How does a small, acid-rich helical protein hold on to a surface where oily side chains lie among charged ones? That is the problem posed by this site on ClpA, the ATP-binding subunit of the Clp protease from Actinomycetes. Every effect on binding described here is a computational judgement of a predicted structure, and neither structures nor outcomes are measured.

Target sequence: MFERFTHAARTVVVRAQEEARDLRQEPIGTQHVLLSLLADADGPVASAPALRDRHVDAAYARAEIIRRVDGGATPYRDALAEADAEDAAALKAIGIDLDAVRRAIEENFGPGALRLPRDTAPKRRGLLRRFYGSGHTPFSPRSKKVLELSLREAIRLKHNFIAPEHLMLGILREGEGLAVQILTEAGVDLARLREDVTRSLRDQAA

Starting minibinder: DLFDRFLRLFDELDADIWDDDEFDDILDEIEDLLDDDDDDDGDGGSPWVRELVKAFALFMLEVFNPRGYRRFMRRLRQ

Predicted starting complex, target first:
Amino acid sequence: MFERFTHAARTVVVRAQEEARDLRQEPIGTQHVLLSLLADADGPVASAPALRDRHVDAAYARAEIIRRVDGGATPYRDALAEADAEDAAALKAIGIDLDAVRRAIEENFGPGALRLPRDTAPKRRGLLRRFYGSGHTPFSPRSKKVLELSLREAIRLKHNFIAPEHLMLGILREGEGLAVQILTEAGVDLARLREDVTRSLRDQAA
Amino acid sequence: DLFDRFLRLFDELDADIWDDDEFDDILDEIEDLLDDDDDDDGDGGSPWVRELVKAFALFMLEVFNPRGYRRFMRRLRQ
Repeated sequence: MFERFTHAARTVVVRAQEEARDLRQEPIGTQHVLLSLLADADGPVASAPALRDRHVDAAYARAEIIRRVDGGATPYRDALAEADAEDAAALKAIGIDLDAVRRAIEENFGPGALRLPRDTAPKRRGLLRRFYGSGHTPFSPRSKKVLELSLREAIRLKHNFIAPEHLMLGILREGEGLAVQILTEAGVDLARLREDVTRSLRDQAA
Repeated sequence: DLFDRFLRLFDELDADIWDDDEFDDILDEIEDLLDDDDDDDGDGGSPWVRELVKAFALFMLEVFNPRGYRRFMRRLRQ
């Protein structure tokens, strides 16, 4: 009775957390959900002709996520919006710029300067933990919206279950996150992708 | 409404620390969501929608707090 979330969809959401952790990125953004959907190469999303025709697979998406995060583009800010903005604002209010401090330490003490005695990490862990990540990485507001929209897409399609295809539809319906930007810049036909995953759902529901 | 309650609960399930009282309070909120009154015929939707929303809420509990999920499922068996 409580298994309306398919095992595959549960796996996608859990893996998105793992992908964010492996990339050392917080919070969990729409790009991490996309990467998780593509990680199953035989899965219904990774197999979509609209993605295959543009050669968008897990390796492609991972490379784009790393490139865009290192590039400092405005879309990356959305993936960090919730907790990181609050931490950065709090530090800025007391006159601390973490990037400037890091640069000054490395300029004065060389590349190993971040190896300060981390044995005292428990006492500093609260602030840096929120800045560099915690054991429980929160979903970004936009990726939470994707999860909500995935539920709404299942309702719209009159499906009493949630599958990986609904998560992809949620990404497409949200429309503005880094996941959609990666797809758009790859030249993916988003209307065709929507049809591909919707067709996959009809085959399952039948 | 039901989605607004779900979104607030979803944010609370993302919390790092629960003590026993906070945990029981969150379980009570999940049970309230699962037992929501759908007397509002115009907006409440069908019973299958309510069941899908409950499954979504339970999944979020399972992902963010597996121990809490198992405890909650034991309460439901009673």

The binder meets the target mainly through helices 1 and 3. Each round makes one or more replacements in the parent, the best binder so far.

Round 1. What happens with p.Phe56Val, p.Leu58Ile and p.Phe59Trp in helix 3, plus p.Met73Phe in helix 4?

Result: Predicted binding is reduced. In the parent, Phe56 lies against the target's Phe5, Leu147, Leu151 and Ile162, Phe59 against its Phe5, Arg10 and Val13, and Leu58 and Met73 against its Phe2. The variant cannot be placed reliably. All four positions stay hydrophobic, so shape may matter, though no single replacement can be blamed.

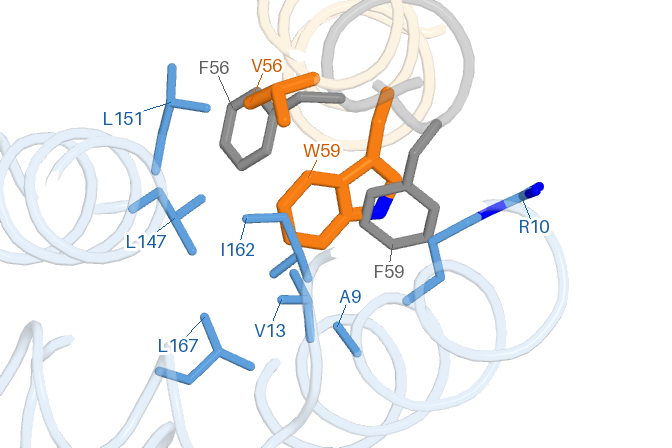
p.Phe59Trp and p.Phe56Val near the target's Arg10, Val13 and Leu151, with old side chains gray, new ones orange and target residues blue. In every panel, a dashed line is a polar contact in that particular model; the description keeps to bonds found in a majority of the models.

Round 2. How does the binder fare with p.Leu7Phe, p.Val49Pro, p.Glu51Asn and p.Phe59Tyr?

Result: Predicted binding is greatly reduced, and the binder's position becomes uncertain. Leu7 normally touches the target's Glu148, Val49 its Ile155, and Glu51 just grazes its Arg4. Proline could disturb helix 3, and Tyr59 brings a hydroxyl to a partly oily patch, but these effects are not separated.

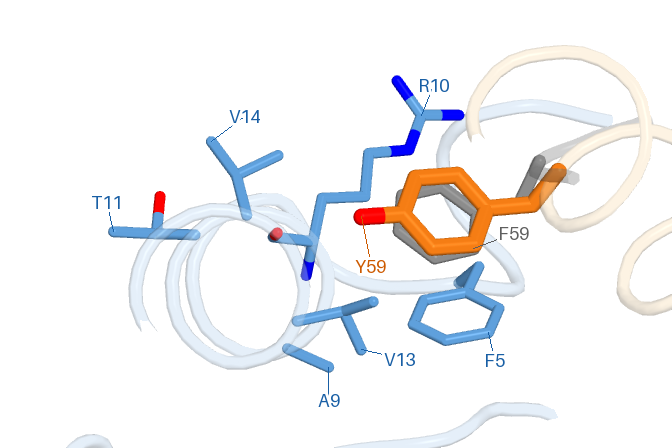
p.Phe59Tyr beside the target's Phe5, Arg10 and Val13.

Round 3. What does p.Phe56Leu do alone?

Result: There is a large reduction in predicted binding, with no dependable bound arrangement. Leucine is oily too, but smaller and not flat. The hydrophobic cluster around the target's Phe5, Leu147, Leu151 and Ile162 probably needs a ring to fill it.

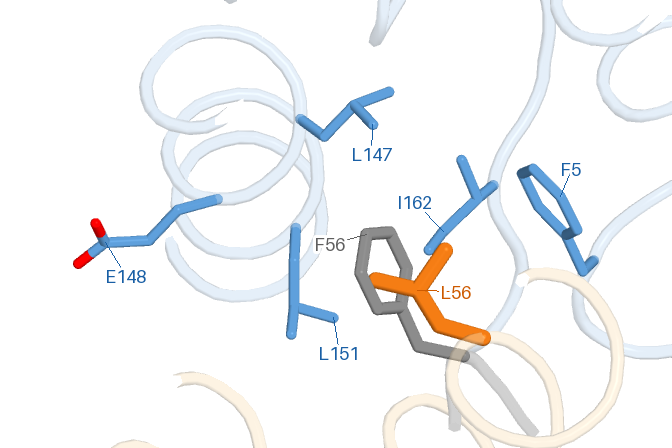
p.Phe56Leu among the target's Phe5, Leu147, Leu151 and Ile162.

Round 4. What follows from p.Asp11Asn with p.Leu58Pro?

Result: Predicted binding is reduced, and the placement is unreliable. Asn11 lacks the charge for Asp11's salt bridge to the target's Lys144. Pro58 replaces a leucine that touches the target's Phe2 and removes a backbone hydrogen-bond donor within helix 3, a plausible but untested cause.

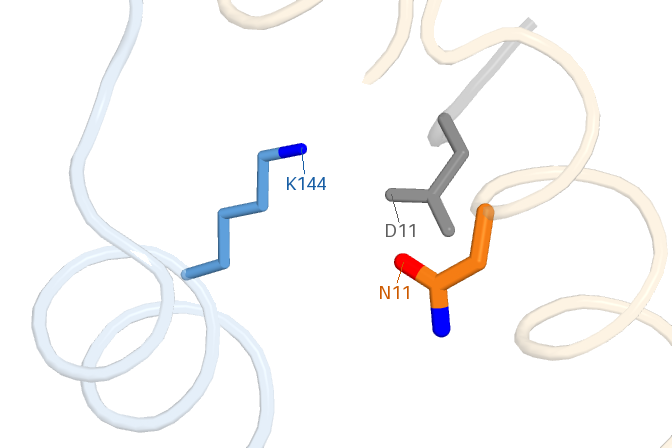
p.Asp11Asn near the target's Lys144.

Round 5. What is the effect of p.Val53Ile with p.Phe56Tyr?

Result: Predicted binding is essentially unchanged, so the parent stays. Ile53, like valine, only brushes the target's Leu151. Tyr56 keeps phenylalanine's contacts and adds hydrogen bonds to the target's Ser150 and Leu147 backbone. The retained ring seems to be what counts, and the new bonds may merely repay the cost of taking a hydroxyl out of water.

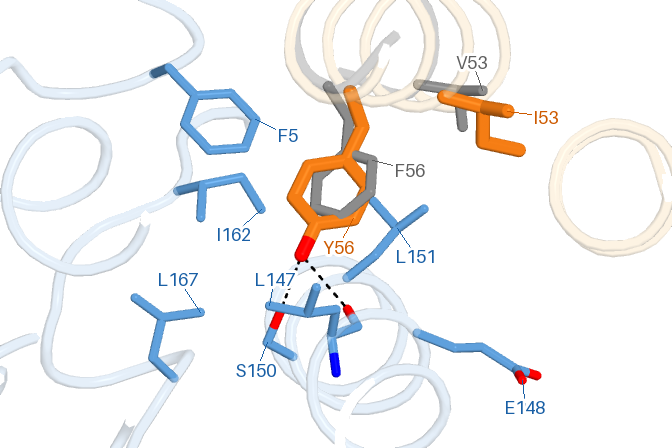
p.Phe56Tyr and p.Val53Ile with the target's Leu147, Ser150 and Leu151.

Round 6. How do p.Phe3Met, p.Glu51Asp, p.Leu52Ile and p.Phe59Tyr work together?

Result: They reduce predicted binding and leave the complex poorly defined. In the parent, Phe3 covers the target's Leu151, Arg152 and Ile155, while Leu52 nestles among its Arg4, Leu151, Phe161 and Ile162. Losing a ring at 3 or moving a branch at 52 could spoil the fit, as could the other two replacements.

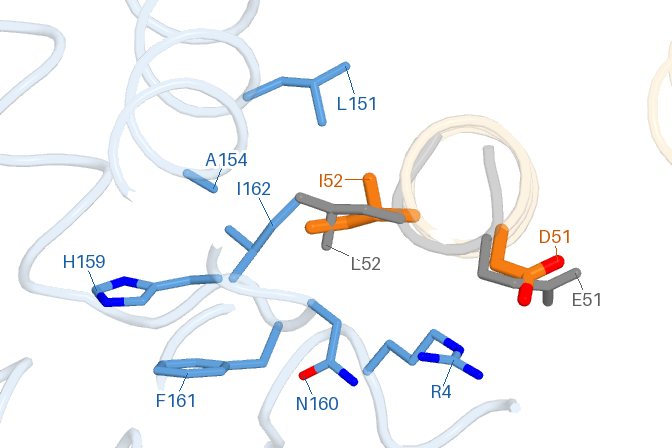
p.Leu52Ile and p.Glu51Asp near the target's Arg4, Phe161 and Ile162.

Round 7. What comes of p.Phe3Lys, p.Glu51Arg, p.Phe56Gln and p.Val63Ile?

Result: Predicted binding is sharply reduced, and no trustworthy placement emerges. Two rings on largely oily surface become polar chains, and round 3 suggests that losing Phe56 could suffice. Glu51 and Val63 only skim the target's Arg4 and Gln17, respectively, in the parent, and their replacements cannot be judged here.

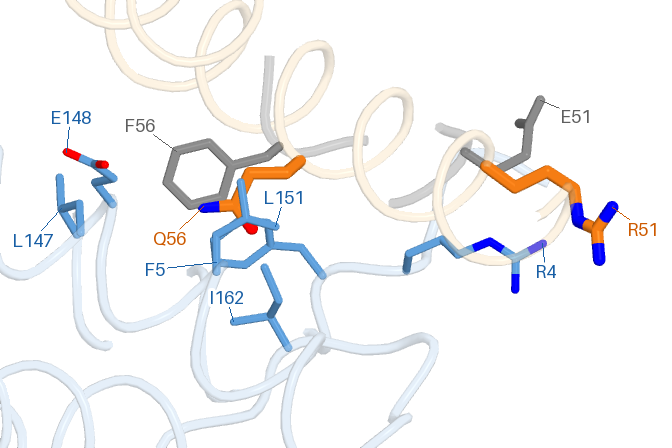
p.Phe56Gln and p.Glu51Arg, overlaid on the parent's pose, near the target's Arg4, Phe5 and Leu151.

Round 8. What does p.Leu52Gln do alone?

Result: Predicted binding is reduced. Gln52 hydrogen-bonds to the target's Arg4 and touches its Ile155, but gives up leucine's contacts with its Leu151, Phe161 and Ile162. The binder shifts, and its Asp14 gains a hydrogen bond to the target's Phe139 backbone. These polar gains apparently cannot replace the lost hydrophobic contact.

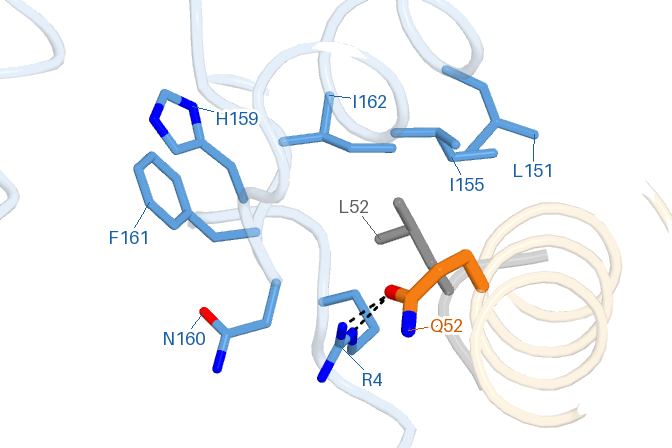
p.Leu52Gln among the target's Arg4, Leu151, Ile155 and Phe161.

Round 9. What happens with p.Ala55Met and p.Phe56Glu?

Result: The pair reduces predicted binding, and the docking is uncertain. Met55 adds bulk where alanine meets the target's Arg4. Glu56 swaps the ring for a charge at the hydrophobic cluster, which is likely costly, although it is not tested alone.

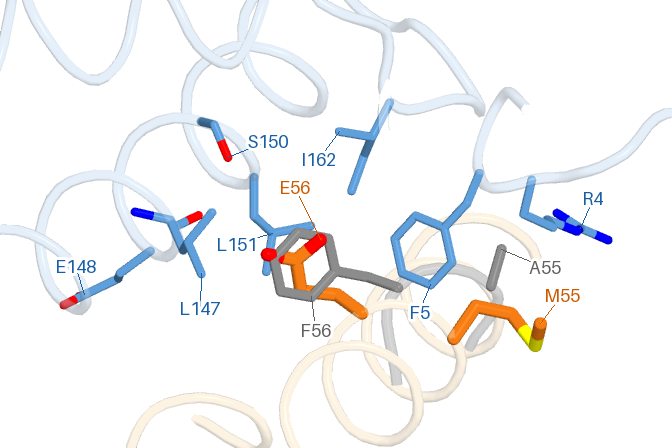
p.Phe56Glu and p.Ala55Met near the target's Arg4, Phe5 and Leu147.

Round 10. What is the effect of p.Leu76Phe in helix 4?

Result: Predicted binding is about the same, and the parent is kept. Leu76 touches the target's Phe2, whereas Phe76 finds no lasting partner. The binder shifts, bringing its Glu51 against the target's Arg4. The contact at 76 appears dispensable.

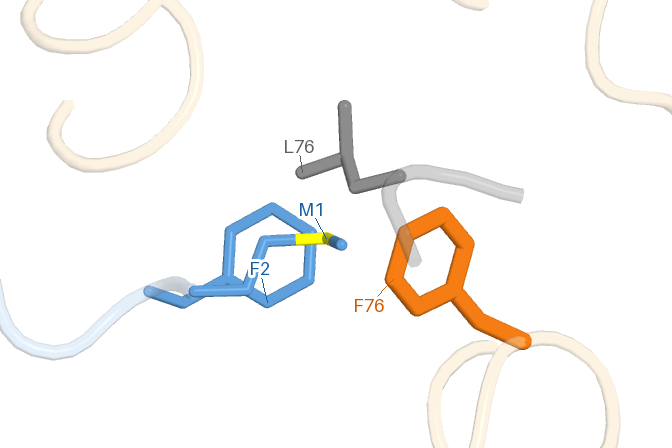
p.Leu76Phe near the target's Met1 and Phe2, with the parent overlaid on the new pose.

Round 11. How does p.Asp11Glu fare in helix 1?

Result: Predicted binding is effectively unchanged, so Asp11 remains. The binder moves, and the longer acid loses the salt bridge to the target's Lys144 without forming another persistent contact. That bridge probably contributes little, as is common for ion pairs exposed to water.

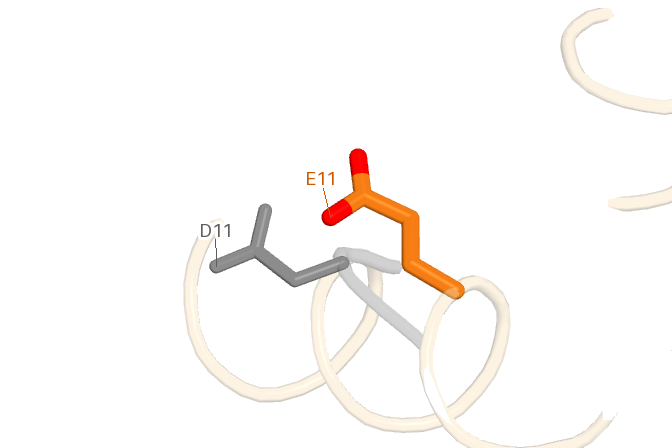
p.Asp11Glu, with the parent overlaid on the new pose and no target residue close enough to draw.

Round 12. What follows from p.Phe10Met, p.Asp16Glu, p.Phe59His and p.Glu62Arg?

Result: A large reduction in predicted binding follows, with no settled placement. The binder loses Phe10's ring against the target's Lys144 and Leu147, and Phe59 becomes smaller and more polar. In the parent, Asp16 has no regular partner and Glu62 grazes the target's Arg10. The phenylalanines are plausible suspects, but neither is isolated.

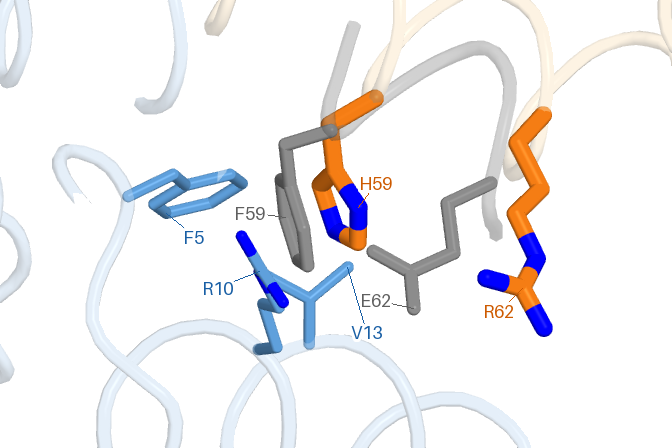
p.Phe59His and p.Glu62Arg near the target's Phe5, Arg10 and Val13.

Round 13. What do p.Asp11Tyr and p.Glu51Arg do together?

Result: Predicted binding is improved, and both enter the new parent. In place of the salt bridge, Tyr11 rests against the target's Lys144 and hydrogen-bonds to its Glu148. Arg51 just reaches the target's Phe2. As the binder shifts, Phe64 gains contact with the target's Leu147 and Trp48 loses its contact with the target's Ile155. Tyrosine may suit this spot by offering a ring to lysine's carbon chain and a hydroxyl to the acid, but the credit belongs to the pair.

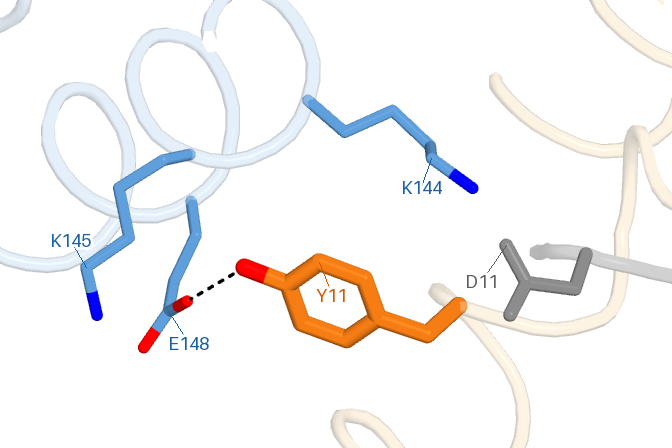
p.Asp11Tyr with the target's Lys144, Lys145 and Glu148.

Round 14. What comes of p.Val63His with p.Pro66His?

Result: Predicted binding is strongly reduced, and the binder has no reliable position. Val63 in this parent sits against the target's Val13 and Phe139, where a larger, polar histidine may fit poorly. Pro66 makes no sustained contact, but replacing it could alter helix 4.

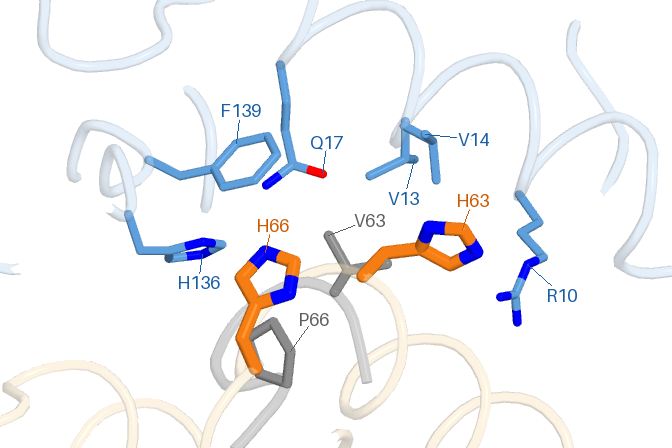
p.Val63His and p.Pro66His, overlaid on the parent's pose, near the target's Val13, Gln17 and Phe139.

Round 15. How does the binder fare with p.Phe10Asn and p.Glu62Asp?

Result: Predicted binding is heavily reduced. Asp62 preserves the salt bridge that Glu62 now makes to the target's Arg10, but Asn10 loses phenylalanine's contacts with the target's Lys144 and Glu148. The binder shifts: Phe3 reaches the target's Glu148, Tyr11 loses its hydrogen bond there, and Phe6 leaves the target's Leu151. This points to Phe10 as a support for helix 1, without proving it.

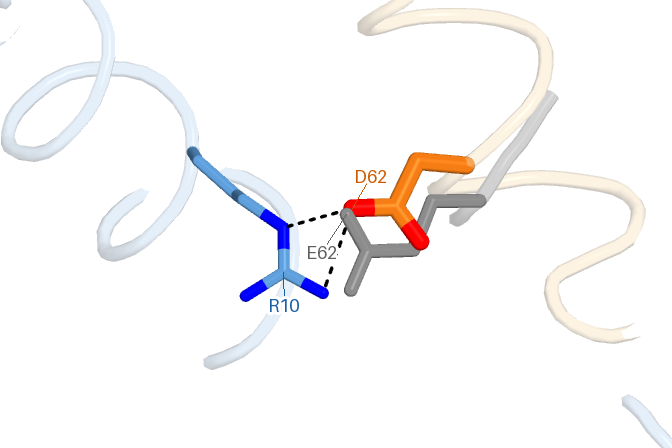
p.Glu62Asp beside the target's Arg10.

Round 16. What does p.Ala57Leu do alone in helix 3?

Result: Predicted binding is improved, and Leu57 is carried forward. Neither alanine nor leucine holds a contact with the target, so the interface does not explain the gain. Leucine might firm up the binder's own fold.

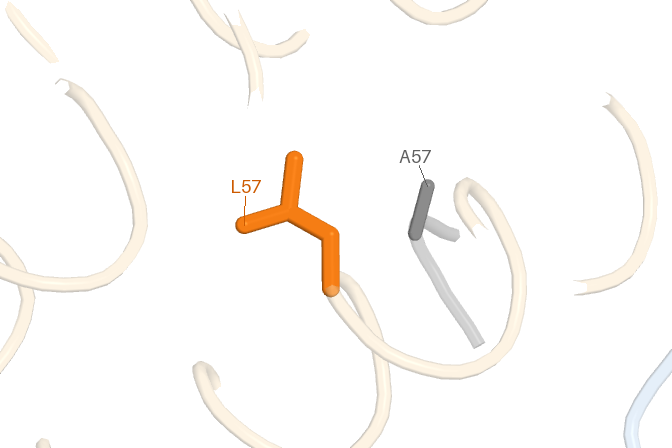
p.Ala57Leu, with no target residue close enough to draw.

Round 17. What happens with p.Leu2Met, p.Ile17Asn, p.Ala55Asp and p.Glu62Arg?

Result: Together they improve predicted binding, and all four join the parent. Asp55 keeps alanine's contact with the target's Arg4, also touches its Phe2, and hydrogen-bonds to the backbone of its Glu3 and Arg4. A short carboxylate is a natural partner for exposed backbone NH groups. Arg62 trades the salt bridge with the target's Arg10 for contact with its Phe2, and a shift brings the binder's Val53 against the target's Leu151. Position 2 stays out of contact, and Asn17 drops isoleucine's faint touch on the target's Lys123 and Arg125. Asp55 is an attractive explanation, but is not tested separately.

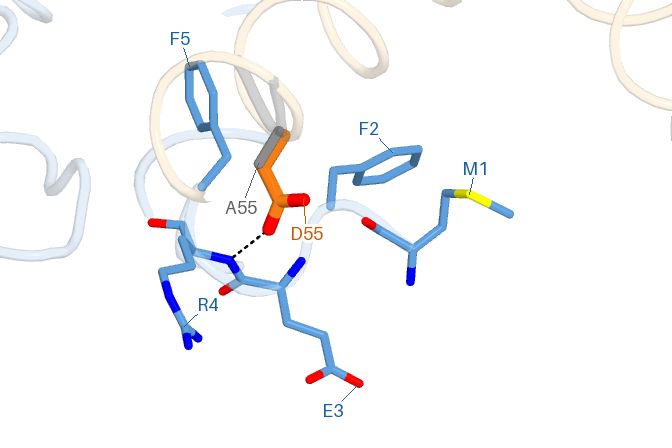
p.Ala55Asp beside the target's Phe2, Glu3 and Arg4.

Round 18. What is the effect of p.Leu52Lys?

Result: Predicted binding is greatly reduced. Lys52 hydrogen-bonds to the target's His159 backbone and still touches its Asn160, but abandons its Arg4, Leu151, Phe161 and Ile162. The binder's Arg51 and Val53 lose their contacts, Met60 moves from the target's Leu147 to its Val13, and the binder's Asp14 bonds to the target's Phe139 backbone. As with glutamine, a polar tip seems a poor exchange for leucine's hydrophobic fit.

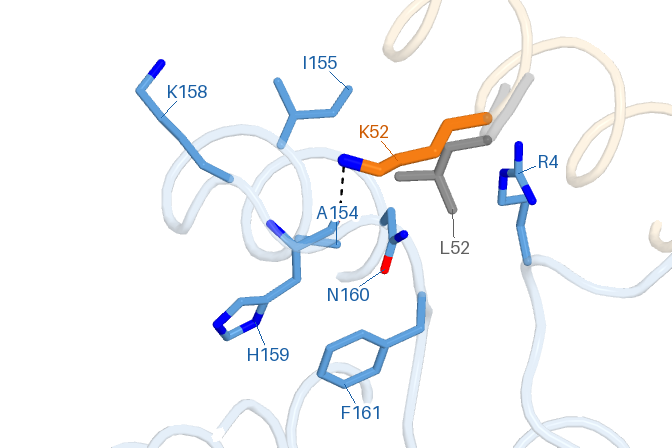
p.Leu52Lys near the target's His159, Asn160 and Phe161.

The best design overall is the parent from round 17, carrying p.Leu2Met, p.Asp11Tyr, p.Ile17Asn, p.Glu51Arg, p.Ala55Asp, p.Ala57Leu and p.Glu62Arg. Its predicted binding is greatly improved over the start, and its interface is modelled with confidence.

Final sequence: DMFDRFLRLFYELDADNWDDDEFDDILDEIEDLLDDDDDDDGDGGSPWVRRLVKDFLLFMLRVFNPRGYRRFMRRLRQ

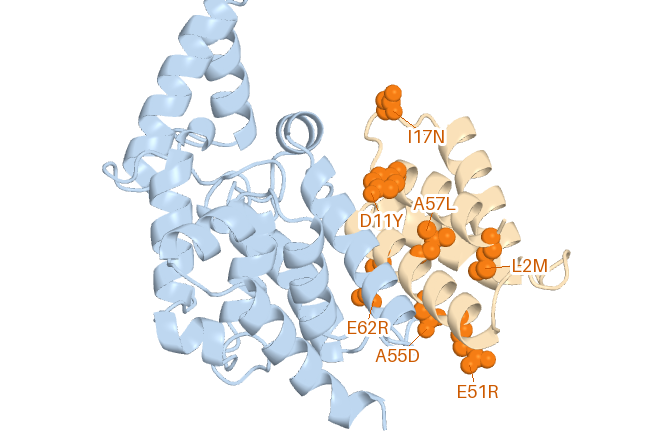
The final complex, with the target pale blue, the binder pale orange and side chains that differ from the start as orange spheres.

What does this target want from a binder? The predictions favor a hydrophobic face on helix 3, with leucine at 52 and phenylalanine or tyrosine at 56, covering the target's Phe5, Leu147, Leu151, Phe161 and Ile162. They also favor keeping Phe3, Phe10, Phe59 and Val63, although these are only ever replaced in combinations. Trp48 and Phe64 flank this face in the model but are untested.

Around that center, the favored combinations offer Tyr11 to the target's Lys144 and Glu148, Asp55 to its N-terminal backbone, and Arg62 to its Phe2. Leucine is preferred to alanine at 57, away from the interface. Arg51 is carried along despite lying near the like-charged Arg4 of the target, so its own value is uncertain.

The predictions argue against polar side chains at 52, nonaromatic ones at 56 and, more tentatively, proline in helix 3. Above all, they disfavor giving up central hydrophobic contact for a new hydrogen bond.